# Shaping a minibinder for a DUF1033 protein

The target is a DUF1033 domain-containing protein from Staphylococcaceae. Its binding site combines loops rich in acidic residues with exposed aromatic side chains.

Target sequence: MYQVAVLKADYEGWWLFEGWQEKLTDVRRFSSEEAMLDYYWELVESMMENFHSYQTGKYDLMAFYNACELEYCEECEEDLQIYYTPICLKNDVFLEVRKNMNI

Starting binder, 78 residues: SEELEEILEALRRRLTYILQRLILHAVKRGIREIAEEEGLSEEEVYRRVMEYFDEHEEEFQEMIEEIVEEEIEELLRQ

Computed backbone of the complex, before any changes:
């Protein structure tokens, strides 16, 4: 079973910190990897149009953000940037896509 | 007891999460301060620091685990 979700957190989603599964939103399920990947890249393209900016990091994941969307972190004693990171899963386990998009 | 074990496991996961986030944001804050003081590109400093963390990921995971276990042991001594 394949999934695409958006990891919403006050850190880039590629860090996959303890409990990251609880931060997944907009979960969509697919019966094939091909269908999952088609949706994943469509989602990425949509997010590139709808967010102010993004960073690329570990696993070639993209963490999208809106510069003024901050939330206060008591432990950190500062306002932290909120990130939205689309990711793929297979059988509820993080699936690295690491795609050479120009192959 | 089973109840105690479940509570300790939940605490371990929560502390691990807190430490992971605190370390990341403390590092980001330190990078901003160093770049400002040295007149360096914040992006370049960040890249170098992240490469170091990638190279030593297992050491960082082990350190976090040790800190969490020590905190739990200290709480149990109370």
């Amino acid at each position: 079973m394949y999934q695409v979700a958006v990891l919403k957190a006050d850190y880039e989603g590629w860090w996959l910190f303890e409990g990251w599964q609880e931060k997944l939103t907009d979960v969509r399920r697919f019966s094939s990897e091909e269908a999952m990947l088609d949706y994943y890249w469509e989602l990425v393209e949509s997010m590139m149009e709808n967010f102010h900016s993004y960073q690329t990091g570990k696993y070639d994941l993209m963490a999208f953000y809106n510069a003024c969307e901050l939330e206060y972190c008591e432990e950190c004693e500062e306002d932290l940037q909120i990130y939205y990171t689309p990711i793929c899963l297979k059988n509820d386990v993080f699936l690295e896509v690491r795609k050479n998009m120009n192959i | 007891s089973e109840e105690l074990e479940e509570i300790l496991e939940a605490l371990r996961r929560r502390l691990t999460y807190i430490l992971q986030r605190l370390i990341l944001h403390a590092v980001k804050r330190g990078i901003r301060e160093i770049a400002e003081e040295e007149g360096l590109s914040e992006e370049e400093v960040y890249r170098r620091v992240m490469e170091y963390f990638d190279e030593h990921e297992e050491e960082f995971q082990e350190m976090i685990e040790e800190i969490v276990e020590e905190e739990i042991e200290e709480l149990l001594r109370q």

The structures here are computed rather than measured, as is every verdict on whether a swap strengthens, weakens or maintains binding.

The binder starts out relying on its first helix. Its Arg21, Lys28, Arg29 and Arg32 pair with target acids, Gln20 and His25 hydrogen-bond to the target's backbone, and Leu24 rests on target Trp15 and Phe17. From the second helix, Met50 also reaches target Trp15.

All swaps are in the binder. Each design is built on and compared with the template, the best design so far, and its swaps carry forward only if it becomes the new template.

## The first helix and the acidic loops

If we make Arg21→Thr/Glu42→Val/Tyr46→His, do we lose affinity?

Yes, predicted affinity falls. Arg21 forms salt bridges with target Asp10 and Glu75 and lies against target Tyr11 and Phe17, whereas short, neutral threonine only grazes the surface. That is the likeliest cause, since Glu42 and Tyr46, on the second helix, have little or no contact to lose.

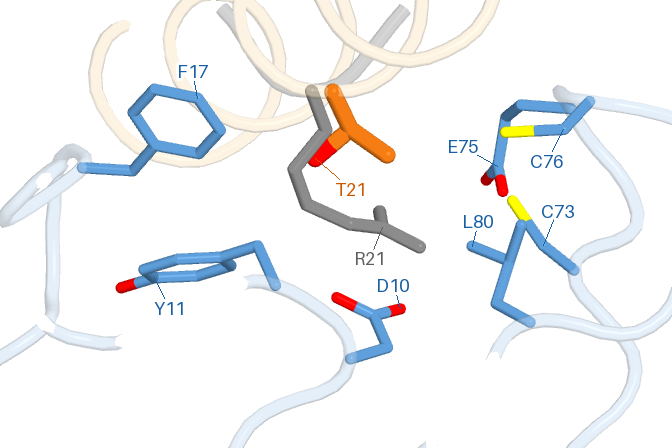
Arg21→Thr near target Asp10, Phe17 and Glu75, with the old side chain gray, the new one orange and target residues blue. The close-ups each come from a single predicted structure, whose polar contacts are dashed; some don't hold up in repeat predictions, and the text doesn't count them.

Would you expect Tyr17→Trp/His25→Ile/Lys28→Tyr to destabilise the complex?

Yes, it is predicted to be greatly destabilised, and no reliable bound arrangement emerges. In the template, Tyr17 touches target Glu18 and Lys23, His25 hydrogen-bonds to the backbone of target Asp10, and Lys28 pairs with target Glu12. Isoleucine lacks a polar group and tyrosine lacks a charge, which may explain the loss.

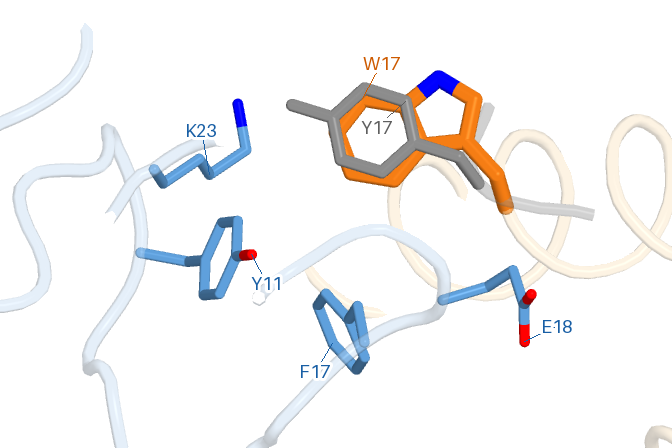
Tyr17→Trp beside target Tyr11, Phe17, Glu18 and Lys23.

Can you tell me whether binding gets worse or better with Tyr17→Leu/Ile18→Ala/Gln20→Met?

Much worse, by prediction. Leu17 keeps target Glu18 but misses target Lys23, Ala18 gives up a faint touch, and Met20 loses glutamine's hydrogen bond to the backbone of target Glu18. Binder Thr16 also lets go, suggesting that this whole stretch of helix loosens.

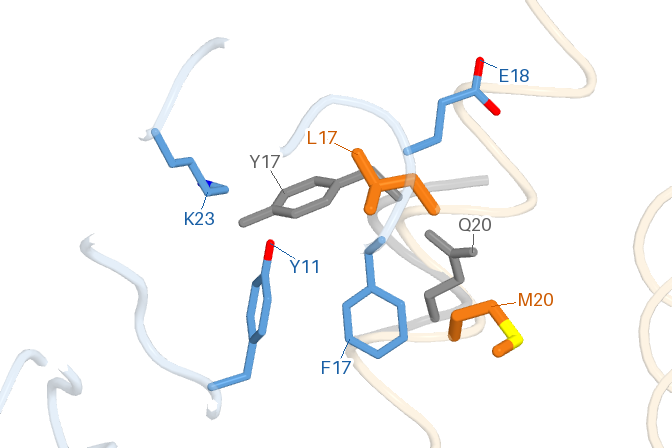
Tyr17→Leu/Gln20→Met beside target Phe17, Glu18 and Lys23.

Suppose Gln20→Trp/Arg21→Trp/Leu22→His were present. Would this be a poorer binder?

Yes, a far poorer one is predicted, and its placement is uncertain. The swaps remove the hydrogen-bonding amide of Gln20, the charge of Arg21 and the leucine that lies on target Glu75 and Cys76. Neighbouring tryptophans may also be too bulky here.

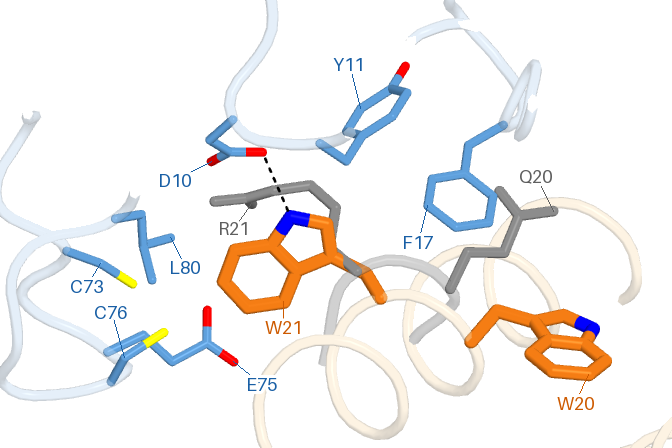
Gln20→Trp/Arg21→Trp near target Asp10, Tyr11, Phe17 and Glu75.

In your opinion, does Arg21→Asn/Leu24→Trp/Lys28→Phe push affinity up or down?

Sharply down in the model, which settles on no dependable complex. Losing the positive charges that face target Asp10, Glu75 and Glu12 is a plausible reason. Tryptophan may also crowd the spot where Leu24 fits against target Trp15 and Phe17.

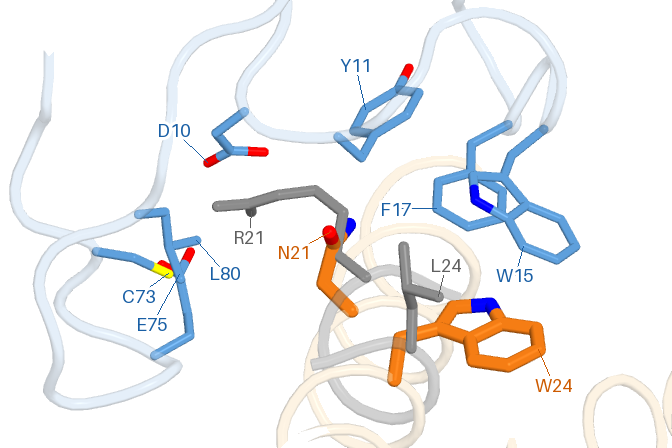
Arg21→Asn/Leu24→Trp laid onto the template's pose, near target Asp10, Trp15, Phe17 and Glu75.

Would dropping Tyr17→Glu/Gln20→Val/His25→Tyr from the panel mean missing a better binder?

No, predicted binding declines steeply, leaving no trustworthy contacts to read. Gln20 and His25, which grip the target's backbone, are both replaced. Glu17 also brings a negative charge to a position facing target Glu18, where repulsion seems likely.

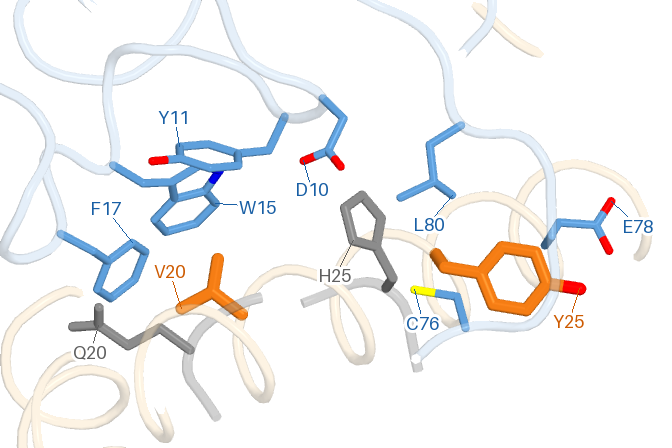
Gln20→Val/His25→Tyr near target Asp10, Phe17, Cys76 and Leu80.

## The central face and its margins

If we make Glu36→Lys/Phe53→Met/Glu71→Met, do we lose affinity?

No, computed affinity is kept. None of these positions holds the target before or after, which probably explains the tolerance. Binder Arg21 merely shifts its packing from target Tyr11 to Asp10.

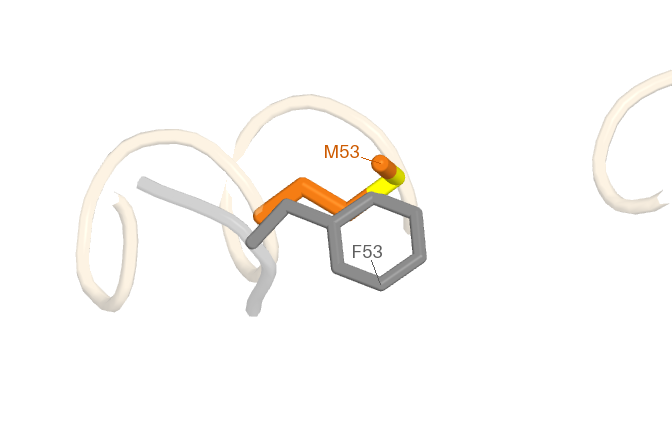
Phe53→Met, with no target residue close enough to draw.

Would you expect Arg21→Lys/Leu22→Phe/Asp54→Leu to destabilise the complex?

No, modelled stability stays about the same. Lys21 preserves the salt bridges to target Asp10 and Glu75, suggesting that a long, positive side chain is what matters there. Phe22 loses leucine's hold on target Glu75 and Cys76, while Leu54 settles against target Trp15 and Lys58, so a loss and a gain may cancel.

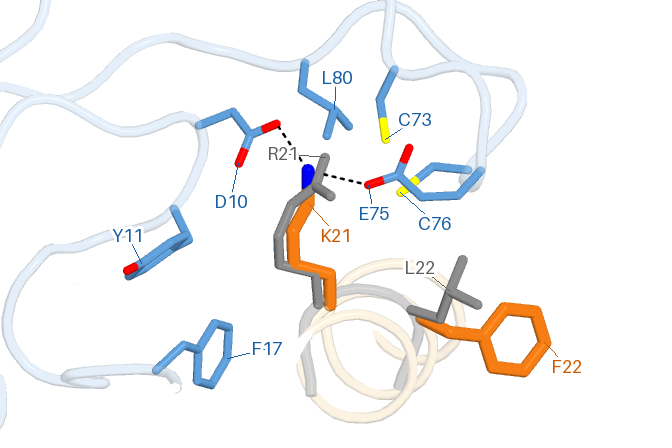
Arg21→Lys/Leu22→Phe beside target Asp10, Glu75 and Cys76.

Does binding get worse or better with Tyr46→His/Glu51→Gly/Glu62→Ala?

Most likely neither, according to the prediction. Tyr46 only brushes target Glu12 and Trp15, and histidine finds no lasting partner in this design. Positions 51 and 62 stay out of contact, so the interface changes little.

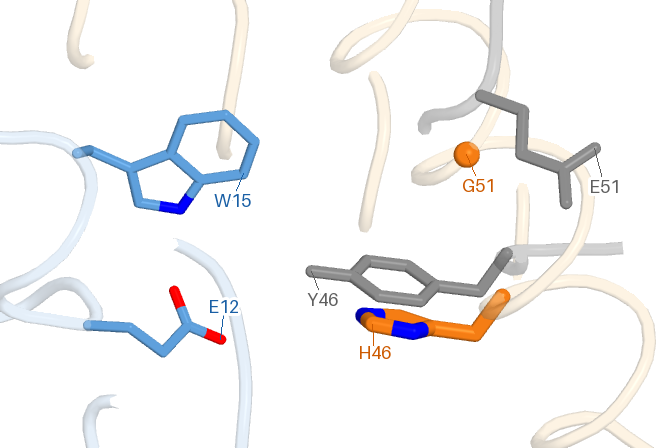
Tyr46→His/Glu51→Gly with target Glu12 and Trp15.

Suppose Arg13→Ile/Arg21→Ile/Leu24→Phe were present. Would the binder be poorer?

Yes, it is expected to be much poorer, with no clear docking position. Arg13 normally leans on target Glu18, and Arg21 pairs with target acids. Isoleucines cannot complement that negative surface, and phenylalanine may fit the Leu24 site badly, though these effects cannot be separated.

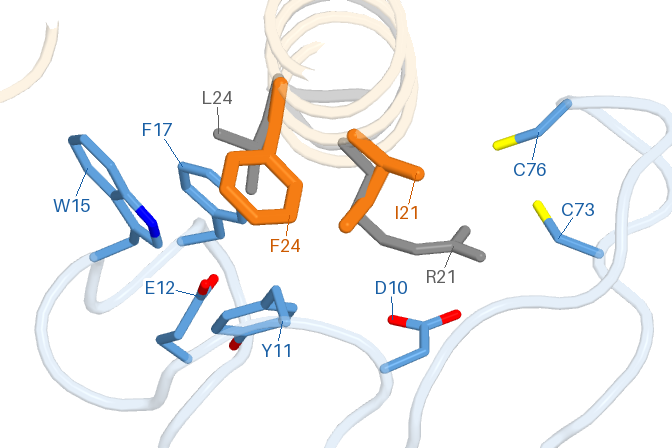
Arg21→Ile/Leu24→Phe near target Asp10, Trp15 and Phe17.

Would you say Leu8→Val/Ile23→Thr/Asp54→Met pushes affinity up or down?

Up, by prediction, and this design becomes the template. Asp54 hardly reaches target Lys58, whereas methionine lies against both that lysine and target Trp15. A flexible, nonpolar chain suits an aromatic ring and lysine's hydrocarbon stem. Positions 8 and 23 make no regular contact, so Met54 is a plausible contributor, although it is not tested alone.

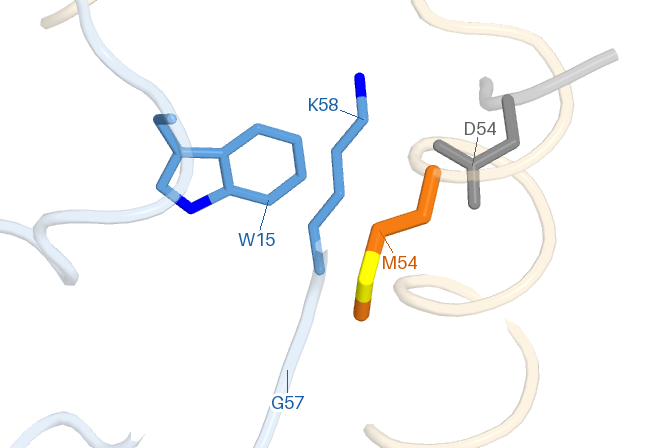
Asp54→Met beside target Trp15, Gly57 and Lys58.

If we left Glu2→Ser/Thr23→Ile/Phe53→Met off the panel, would we miss a better binder?

No, it is predicted to bind about the same. Met53 picks up target Trp15 and binder Arg14 pairs with target Glu75, yet these contacts bring no evident benefit. Positions 2 and 23 remain off the interface, and the return to isoleucine suggests that Thr23 is dispensable.

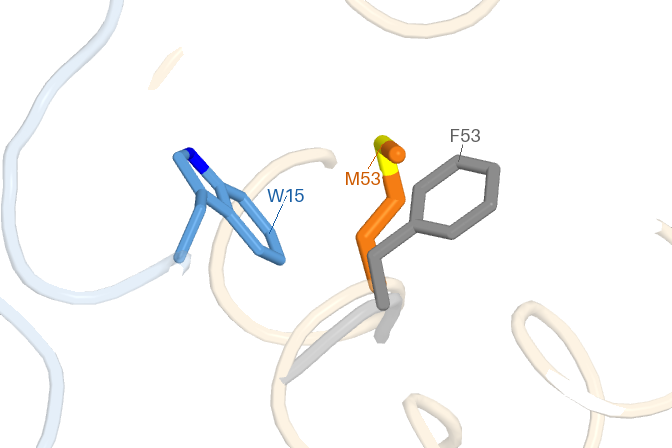
Phe53→Met next to target Trp15.

## The second helix and the surface around target Trp15

If we make Ile34→Gly/Val45→Leu/Tyr46→His, do we lose affinity?

No, we gain predicted affinity, and these swaps join the template. Tyr46, which by now hydrogen-bonds to target Glu12, gives way to a histidine that nestles against target Trp14 and Gln55 and bonds to the backbone of target Thr56. Binder Met50 gains target Trp14 and Gly57, and binder Tyr17 gains target Tyr11, although Arg32 loses its salt bridge.

His46 finds no such partners in the earlier designs that carry it, so its fit appears to depend on context. Gly34 and Leu45 do not hold the target themselves, but they or the inherited swaps may alter how the second helix sits.

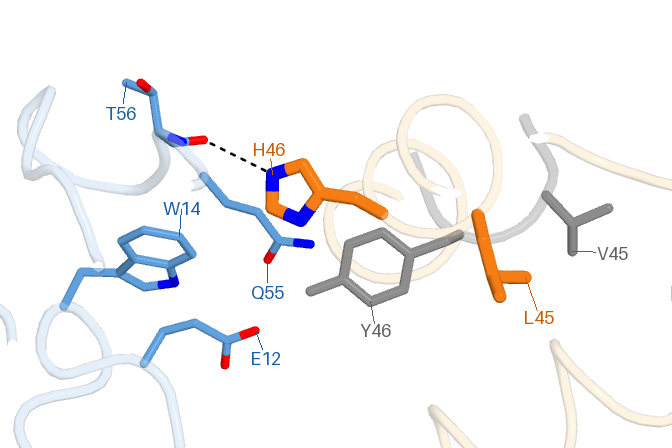
Val45→Leu/Tyr46→His near target Glu12, Trp14, Gln55 and Thr56.

Would you expect Leu24→Val/Met50→Ile/Phe53→Gly to destabilise the complex?

Yes, the modelled complex is strongly destabilised. Leu24, Met50 and Phe53 all touch target Trp15 in the current template. Val24 still does, but Ile50 and Gly53 do not, and binder His25 loses its backbone hydrogen bond. Uncovering the tryptophan is probably costly, and glycine may also weaken the helix.

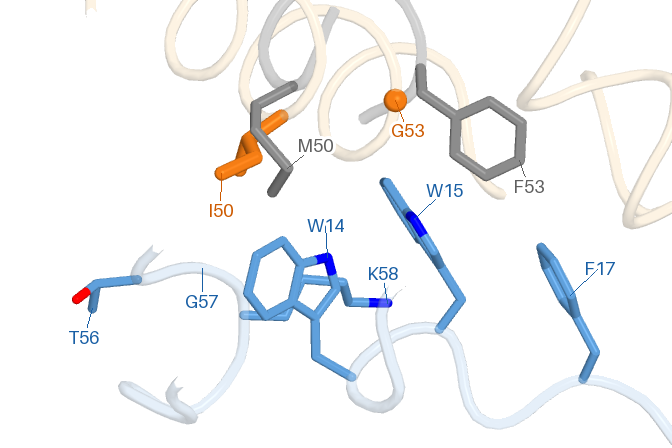
Met50→Ile/Phe53→Gly near target Trp14, Trp15 and Gly57.

Can you tell me whether Arg29→Leu/Phe53→Lys/Glu57→Gln makes binding worse or better?

Far worse, the prediction says. The salt bridges from Arg29 to target Glu78 and from Glu57 to target Lys58 disappear, along with Phe53's cover over target Trp15. The binder shifts, with Lys53 reaching target Glu12 and Tyr83 and Gln57 meeting target Trp14. These new contacts apparently cannot compensate, especially as binder His25 loses its hydrogen bond.

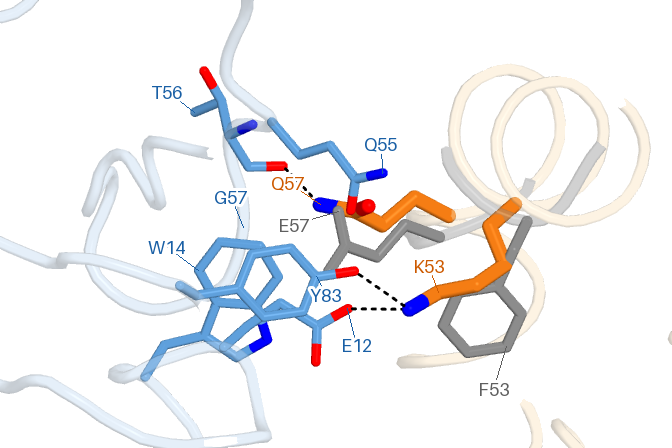
Phe53→Lys/Glu57→Gln near target Glu12, Trp14 and Tyr83, with the old binder laid onto the new pose.

Suppose Leu40→Val/His46→Tyr/Met54→Asp were present. Would this be a poorer binder?

Yes, a poorer one is predicted. Position 40, in the binder's loop, stays clear of the target, while the other swaps restore starting residues. Tyr46 only skims the surface and lacks histidine's bond to target Thr56, and Asp54 leaves target Lys58. Binder Met50 and Phe53 lose packing too, suggesting that His46 and Met54 between them help seat this helix.

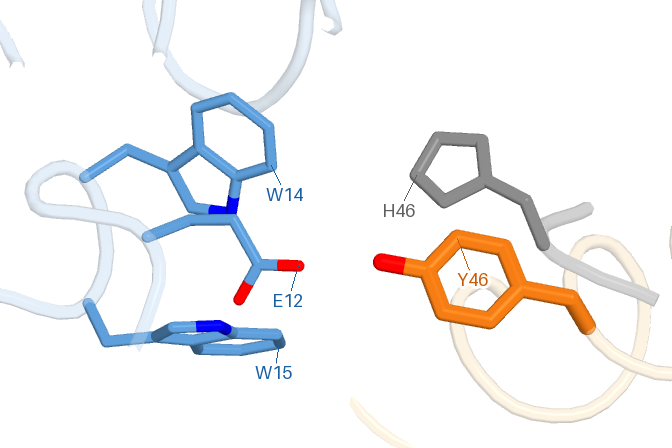
His46→Tyr near target Glu12, Trp14 and Trp15, with the old binder laid onto the new pose.

What is your view: does Tyr17→Phe/Met50→Gly/Glu57→Asp push affinity up or down?

Down, by a large computed margin. Phe17 keeps tyrosine's contacts with target Tyr11, Phe17 and Lys23, which points to the other swaps. Gly50 has no side chain to spread over target Trp14, Trp15 and Gly57. Asp57 keeps its charge but loses the salt bridge to target Lys58, presumably because it is shorter.

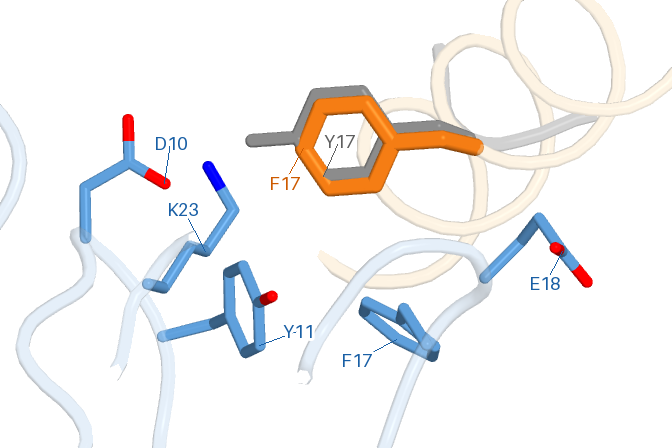
Binder Tyr17→Phe beside target Tyr11, Phe17 and Lys23.

## The middle of the first helix

Would setting aside Gln20→Leu/Leu22→Val/Lys28→Met mean missing a better binder?

No, predicted binding drops heavily. Leu20 still touches target Phe17 but cannot bond to the backbone of target Glu18, Val22 falls short of target Cys76, and Met28 has no charge to offer target Glu12. Binder His46 also loses its hydrogen bond. Nonpolar contact seems a poor substitute for these polar pairings.

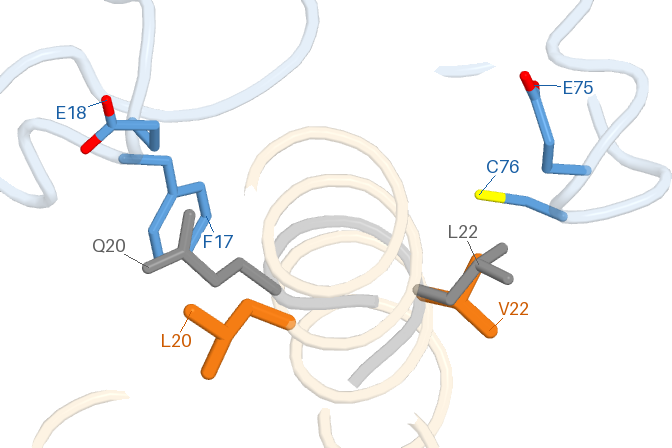
Gln20→Leu/Leu22→Val with target Phe17, Glu18, Glu75 and Cys76.

If we make Leu22→Phe/Leu24→Lys/His25→Val, do we lose affinity?

Yes, modelled affinity falls a long way, and the binder moves on the target. Lys24 leaves target Trp15 and Phe17 for target Glu12, which binder Lys28 releases. Val25 touches target Cys76 and Glu78 but cannot replace histidine's hydrogen bond. Phe22 loses contact too, but it is tolerated in an earlier design, so the other swaps are likelier causes.

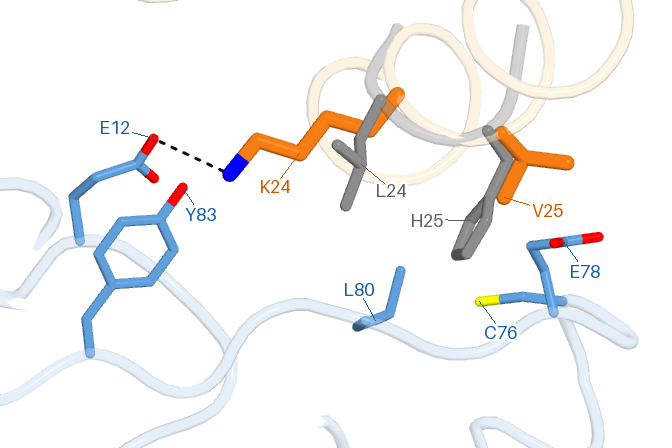
Leu24→Lys/His25→Val near target Glu12, Cys76 and Glu78, with the old binder laid onto the new pose.

## The whole interface

The best design carries Leu8→Val/Ile23→Thr/Asp54→Met together with Ile34→Gly/Val45→Leu/Tyr46→His. It is predicted to bind far better than the starting binder, and its interface is modelled with confidence.

Its sequence: SEELEEIVEALRRRLTYILQRLTLHAVKRGIREGAEEEGLSEEELHRRVMEYFMEHEEEFQEMIEEIVEEEIEELLRQ

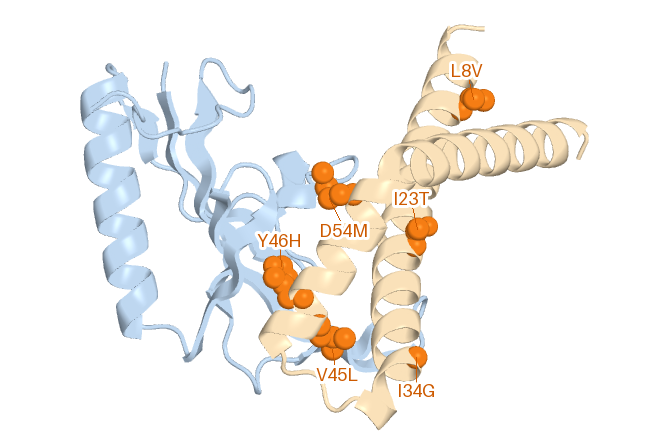
The final complex, with the target pale blue, the binder pale orange and side chains that differ from the start as orange spheres.

So what does this target want from a binder? Because the swaps come in groups, the preference at each position is an inference.

On the first helix, the predictions favor long, positive side chains facing the target's acids: arginine or lysine at 21 for Asp10 and Glu75, lysine at 28 for Glu12, and arginine at 29 for Glu78. They also favor binder Gln20 and His25 for hydrogen bonds to the target's backbone, an aromatic ring at 17, and leucine at 24 against target Trp15 and Phe17. Leucine fits at 22, though that position seems more forgiving.

On the second helix, they favor sizeable nonpolar side chains, Met50, Phe53 and Met54, across target Trp14, Trp15 and the stem of Lys58. Binder Glu57 has the reach to pair with that lysine, and His46 can bond to the backbone of target Thr56 when the surrounding sequence allows.

The changes to avoid, on these predictions, are removing the paired charges, replacing the backbone-bonding side chains with nonpolar ones, crowding the first helix with tryptophans, and putting glycine or lysine where the binder covers target Trp15.